# A nanobody against a bacterial DUF5675 domain

The starting design is a nanobody that sits against the β-strands of a bacterial DUF5675 domain-containing protein and reaches an adjoining loop. Residues are numbered sequentially along each chain, without an antibody numbering scheme.

Target: MDYRLLRINSQLDYSMGAMFTVTTNVHDPGPVIQVRHLCYTLEDEFREVKVRKETRISSGTYELKLRTEGLLNSRYQLRFNDIHEGMIWLQNVPNFKWIYLHCGNDDDDTDGCILVGSYLRLNKVLNSRTTYRAIYPGIVENIKSGPTYLEIVDYDTPPTPVT

Starting nanobody: QVQLVESGGGLVQAGGSLRLSCAASESPIIGYVIGWFRQAPGPEREFVATIIPILRLTYYRNSVKGRFTISRDNAKNTVYLQMNNMKPEDTAVYYCAAARLFTYITLESYDYWGQGTQVTVSS

In silico complex, binder last:
Amino acid sequence: MDYRLLRINSQLDYSMGAMFTVTTNVHDPGPVIQVRHLCYTLEDEFREVKVRKETRISSGTYELKLRTEGLLNSRYQLRFNDIHEGMIWLQNVPNFKWIYLHCGNDDDDTDGCILVGSYLRLNKVLNSRTTYRAIYPGIVENIKSGPTYLEIVDYDTPPTPVT
Amino acid sequence: QVQLVESGGGLVQAGGSLRLSCAASESPIIGYVIGWFRQAPGPEREFVATIIPILRLTYYRNSVKGRFTISRDNAKNTVYLQMNNMKPEDTAVYYCAAARLFTYITLESYDYWGQGTQVTVSS
Repeated sequence: MDYRLLRINSQLDYSMGAMFTVTTNVHDPGPVIQVRHLCYTLEDEFREVKVRKETRISSGTYELKLRTEGLLNSRYQLRFNDIHEGMIWLQNVPNFKWIYLHCGNDDDDTDGCILVGSYLRLNKVLNSRTTYRAIYPGIVENIKSGPTYLEIVDYDTPPTPVT
Repeated sequence: QVQLVESGGGLVQAGGSLRLSCAASESPIIGYVIGWFRQAPGPEREFVATIIPILRLTYYRNSVKGRFTISRDNAKNTVYLQMNNMKPEDTAVYYCAAARLFTYITLESYDYWGQGTQVTVSS
């Protein structure tokens, strides 16, 4: 059970992507393939400062788990008390500790986190809270049913950092 | 509307290899699901392999896994089927087909078909 985040456009101050789930059953005379677009994504990114590589997290495959500790978890328990079972937490992210999928109206430190929304406008995701509520239960159910992975794939051309 | 043209068919000895090409025009392949299908006399058209380029996903009929490889070259707007260790039962007309990337894709979703290319494997 896997998710794909396709990074499709990088700008000086953000990275844009789209997240999908795919399921398949191989049948004769052909496979049945179900592709679901879940949301658009926004990540913090190439801040142009003296060629400092303040990079979004690396592309690759990350296991998703639930983290039930910390202030952000407590805040989301209050904000989403009907559905919240922990923060969706990417495992083993190089050079980062607490990278989550979450909504963009959170005031906590989100450096490197992945924000979700239904629309992209300039450097923001929109409708982030509603989108988060829509996708969260399905992702959590998959995590609880077994190992669940998010693969991040780069289809963008990152801009050269400038100073 | 995507247009598809297959090439690379022919006669090959059992155990040999052949590479089919599916050249696409009018639209980039990255927006499609591309499949290879085959039809031998009598049986219905059967699935061989599928690629979803934008998602980096490939699927194979079990009887060809490990022998056939589907790949793409986006710059040439072309999908390939590399067929290795071929057997007489691989003899068929091979078709390249495309479906728009929808939420739900079945055999009926493949709206665009090439003309087919004959592949014959002699024993």

The nanobody's CDR3 pairs with a target strand through backbone hydrogen bonds, T103 to target V35 and I105 to target I33. CDR2 covers a largely hydrophobic patch that includes target L6, F20 and V22, with R4 alongside. Framework residue F47 forms a backbone hydrogen bond with P29 in the target's loop.

All structures here are predicted, and the effect of each replacement is inferred from the modelled interface rather than measured. Each mutant is made from, and compared with, the best design so far, called the baseline.

## CDR3 at the proline loop

L107F replaces a leucine that rests on target P29. The change is computed to be favorable, and the mutant becomes the baseline. The phenylalanine touches both P29 and G30 of the target, probably because a flat ring covers proline and the exposed backbone of glycine better than a branched chain does.

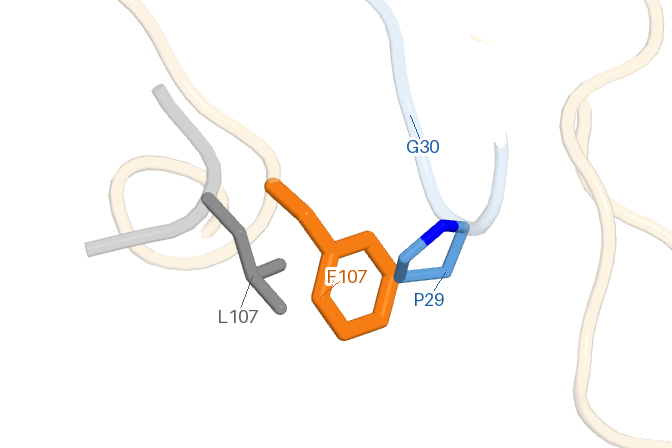
L107F beside target P29 and G30, with the old side chain in gray, the new one in orange and target residues in blue. In every panel, a dashed line is a polar contact in that particular model; the description keeps to bonds found in a majority of the models.

F107H puts an imidazole in place of the ring lying on target P29 and G30. This is computed to be unfavorable, so F107 stays. Histidine reaches only P29, and nanobody F47 loses its contact with target V26 and a hydrogen bond to target D28. A smaller, more polar ring seems a poorer cover for this loop.

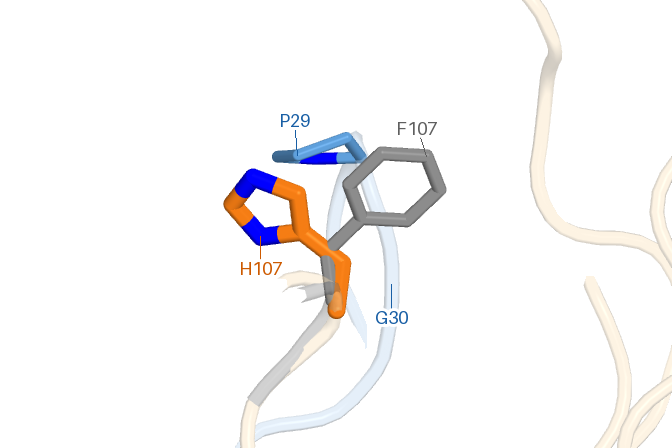
F107H with target P29 and G30.

## CDR2 on the sheet and CDR3 along the strand

L57N exchanges a leucine that lies against target D2, R4 and V22. The computed effect is neutral, and the baseline keeps leucine. Asparagine still touches target V22 and hydrogen-bonds to R4, so a polar interaction may offset the lost hydrocarbon surface.

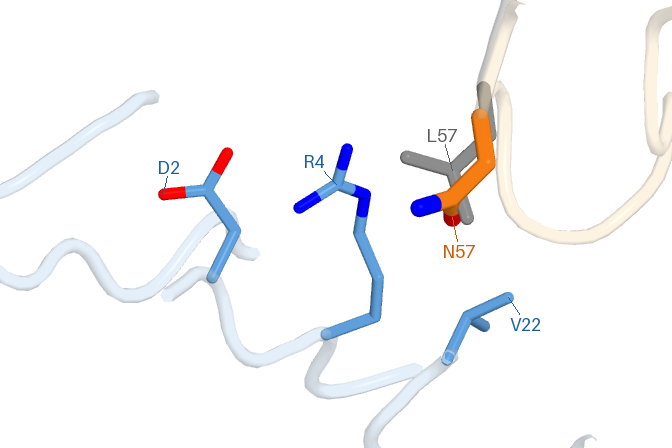
L57N with target D2, R4 and V22.

R56N+L57N+T103P+Y104R alters both loops. In the baseline, R56 forms a salt bridge with target E151 and touches V153, while L57 meets target D2, R4 and V22. T103 pairs with the backbone of target V35, and Y104 rests on target V32 and Q34. Together the replacements are computed to be favorable, and all are carried forward.

N56 now hydrogen-bonds to target E151, N57 lies on target R4 and V22, P103 preserves the backbone bond, and R104 touches target V32. Nanobody T50, I52 and L55 gain contacts with target I33, V22 and F20, respectively. CDR2 may be seated better, but no single replacement can be given the credit.

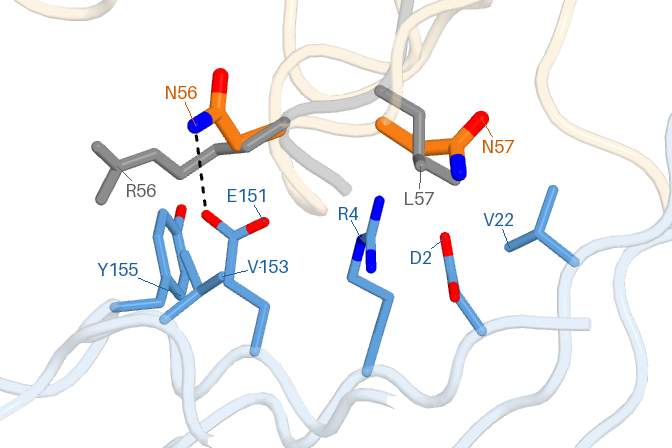
R56N and L57N with target D2, R4, V22, E151, V153 and Y155.

I30L+N57D+P103R+F107S involves every CDR. The original residues touch target Y155 (I30), R4 and V22 (N57), the V35 backbone (P103) and P29 (F107). The combination is computed to be unfavorable and is set aside. L30 keeps its contact and D57 forms a salt bridge with target R4, but R103 and S107 only graze the target, and the packing just gained by T50, I52 and L55 disappears. These losses plausibly outweigh the new ion pair, although the individual effects cannot be separated.

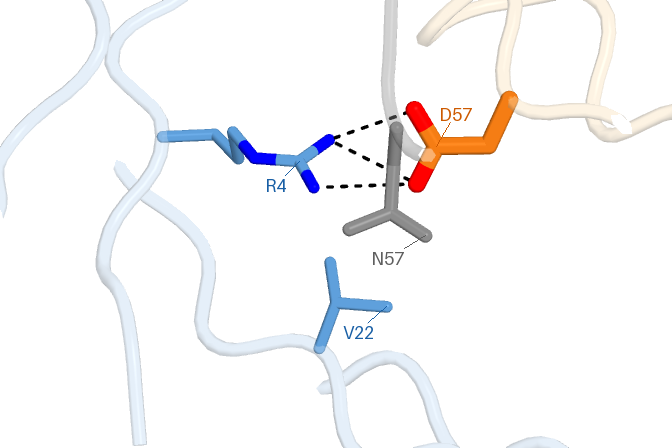
N57D with target R4 and V22.

## The CDR3 residues facing P29 and V32 of the target

F107Y adds a hydroxyl to the ring that now touches only target P29. Computation finds little difference, and phenylalanine is retained. Tyrosine makes the same contact, which suggests that the six-membered ring matters and the hydroxyl adds little.

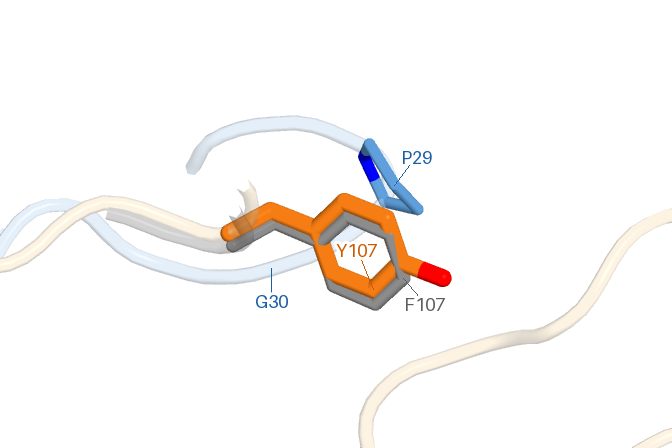
F107Y with target P29 and G30.

T106V swaps a hydroxyl for a methyl group on a residue that packs against target V32. The result is computed to be strongly unfavorable, and threonine stays. The model no longer places the nanobody with confidence. Since the two side chains are nearly the same shape, the hydroxyl may help organize CDR3, but the contacts do not explain the result.

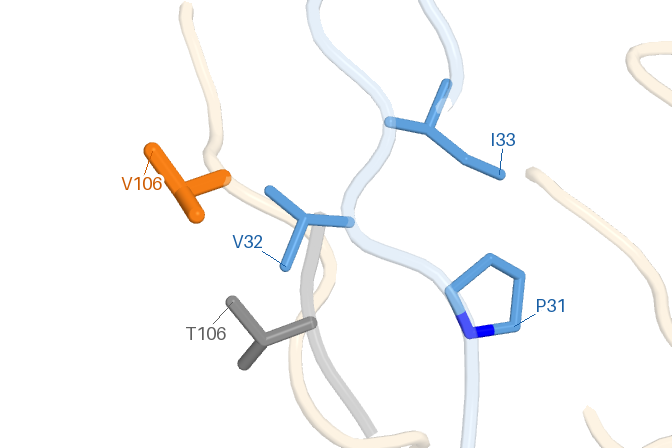
T106V, laid onto the baseline's pose, with target P31, V32 and I33.

## The surface around target V22

N57G removes the side chain that lies on target R4 and V22. It is computed to be unfavorable and is not kept. Glycine scarcely reaches R4, and nanobody I52 loses target V22 while nanobody Y59 gains it. Position 57 probably needs a side chain to fill this space and steady its neighbors.

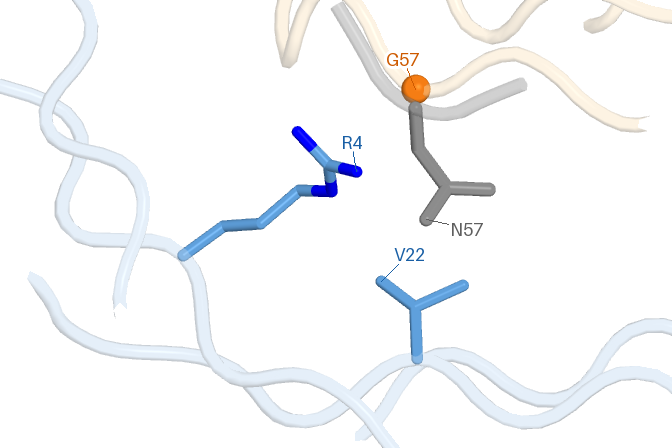
N57G with target R4 and V22.

I52Y enlarges a residue that rests on target V22. The computed effect is strongly unfavorable, leaving I52 in place. No reliable binding pose emerges, perhaps because tyrosine is too bulky for the space between CDR2 and the sheet.

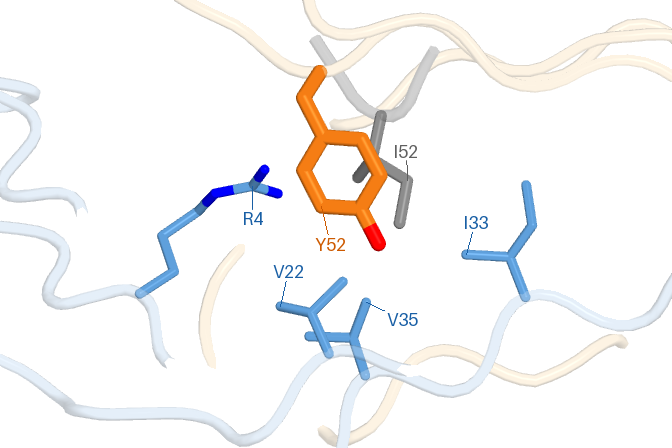
I52Y with target R4, V22, I33 and V35.

T50E+L55W+P103R+F107H replaces residues that contact target I33 (T50), R4, L6 and F20 (L55), the V35 backbone (P103) and P29 (F107). This mutant is computed to be highly unfavorable and is dropped. Its placement on the target is uncertain. A charge beside target I33 or an oversized ring at position 55 could contribute, but only F107H has been seen to be detrimental alone.

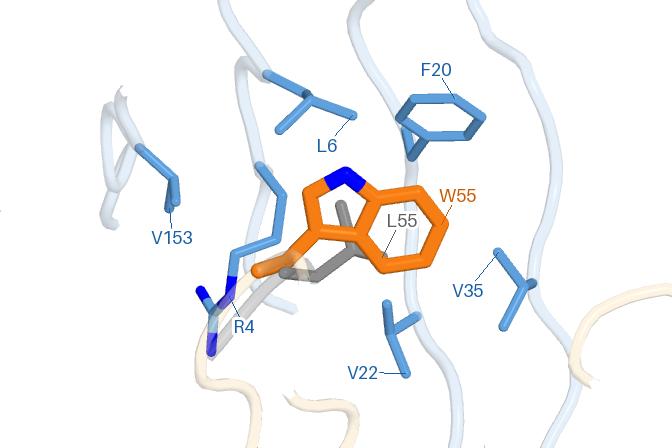
L55W, laid onto the baseline's pose, with target R4, L6, F20, V22, V35 and V153.

## The interface margin and position 57

F102S shrinks a CDR3 residue that has no consistent contact with the target. The replacement is computed to be favorable and joins the baseline. Serine only brushes target V35, while over in CDR2, N57 gains a hydrogen bond to target D2. The benefit is probably indirect, perhaps because the loops settle more easily without an unengaged ring.

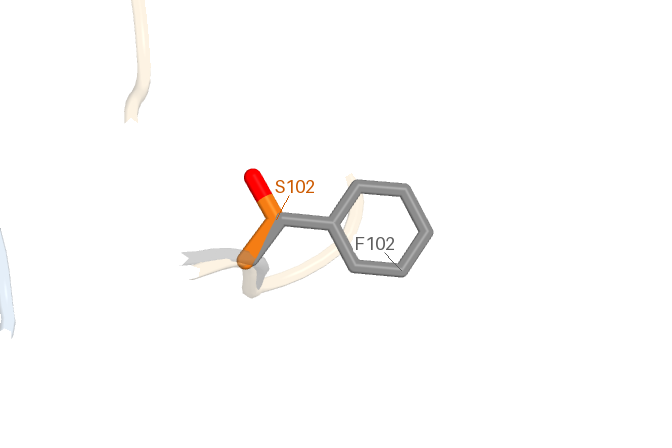
F102S, with no target residue near enough to be drawn.

N57L restores the starting residue where asparagine now bonds to target D2 and packs on R4 and V22. The reversion is computed to be strongly unfavorable, so asparagine remains. Leucine keeps the contacts with R4 and V22 but cannot make the hydrogen bond, and nanobody I52 shifts from target V22 to I33. These two residues were interchangeable earlier, so the value of asparagine appears to depend on the replacements made since.

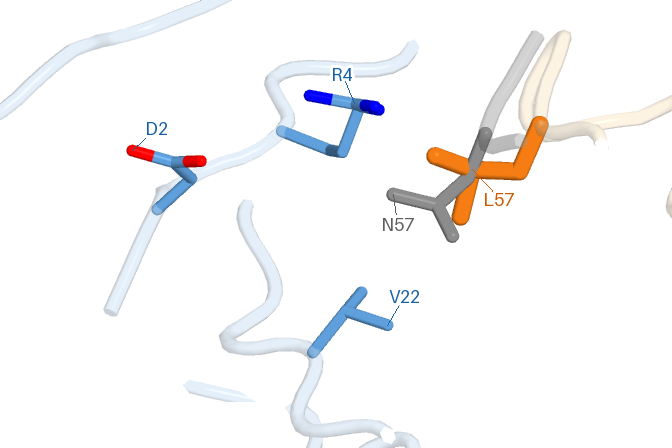
N57L with target D2, R4 and V22.

## From the strand pairing to the loop

I105Y changes the residue whose backbone pairs with target I33. It too is computed to be strongly unfavorable, and isoleucine is kept. The complex cannot be modelled with confidence. A compact β-branched residue suits an extended strand, and the larger ring may disturb the pairing.

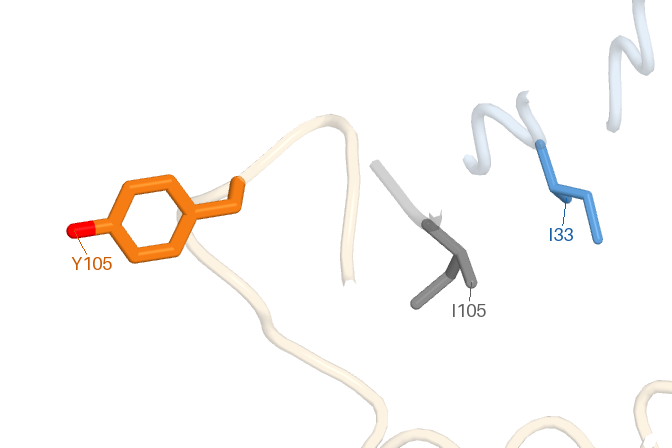
I105Y, laid onto the baseline's pose, with target I33.

F107K puts a flexible, charged chain in place of the ring on target P29. The computed outcome is highly unfavorable, and F107 stays. Lysine still touches P29, but the backbone bond between nanobody F47 and that proline is lost. As with histidine, a more polar residue here seems to loosen the framework's hold on the loop.

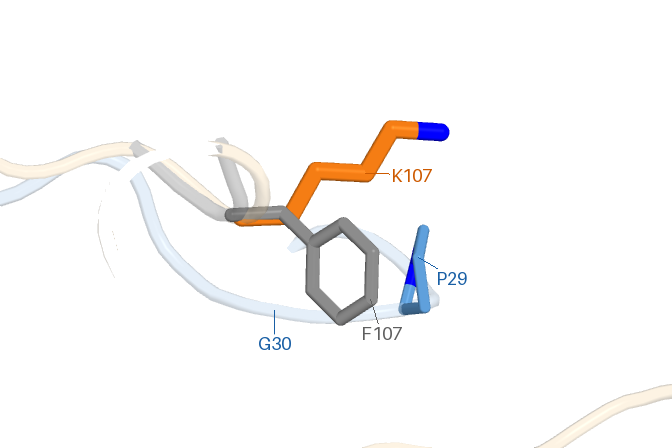
F107K with target P29 and G30.

T50S+I52T+T106V+F107Y alters residues that pack on target I33, V22, V32 and P29, respectively. The set is computed to be strongly unfavorable and is not adopted. No dependable pose is found. T106V had this effect alone and could account for it, whereas F107Y alone was neutral. The roles of T50S and I52T remain unresolved.

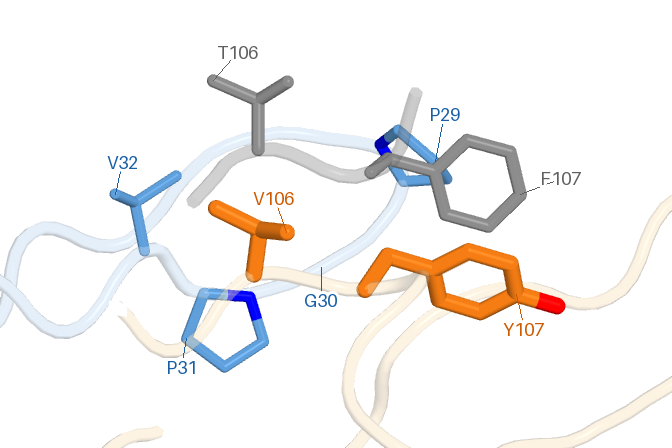
F107Y and T106V with target P29, G30, P31 and V32.

## The interface as a whole

The best design is R56N+L57N+F102S+T103P+Y104R+L107F. It is computed to be far more favorable than the start, and its interface is predicted with confidence.

Final nanobody: QVQLVESGGGLVQAGGSLRLSCAASESPIIGYVIGWFRQAPGPEREFVATIIPILNNTYYRNSVKGRFTISRDNAKNTVYLQMNNMKPEDTAVYYCAAARLSPRITFESYDYWGQGTQVTVSS

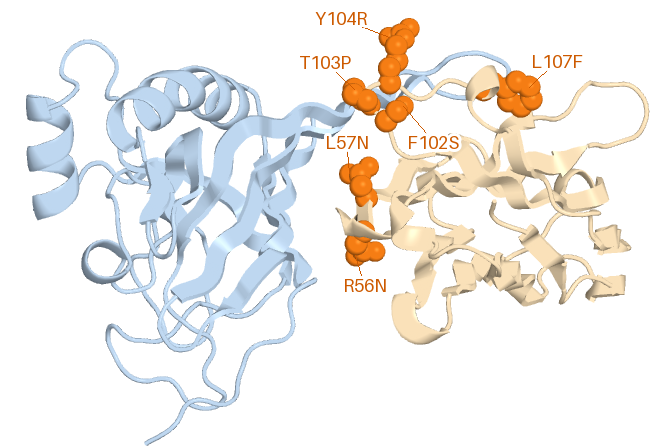
The final complex, with the target in pale blue, the nanobody in pale orange and side chains that differ from the start as orange spheres.

The predictions favor a binder that pairs its backbone with target I33 and V35, here through I105 and P103, and keeps threonine at 106 against target V32. They favor aliphatic residues on the sheet, with I52 on target V22 and L55 on target L6 and F20. At the polar rim, N57 suits target D2 and R4, while N56 meets target E151, although its separate contribution is untested. Target P29 is best served by phenylalanine or tyrosine at 107, next to the backbone bond from framework F47. At 102, on the margin, serine is preferred to phenylalanine.

The predictions argue against tyrosine at 52 or 105, valine at 106, and histidine or lysine at 107. Once the other replacements are in place, they also disfavor glycine or leucine at 57.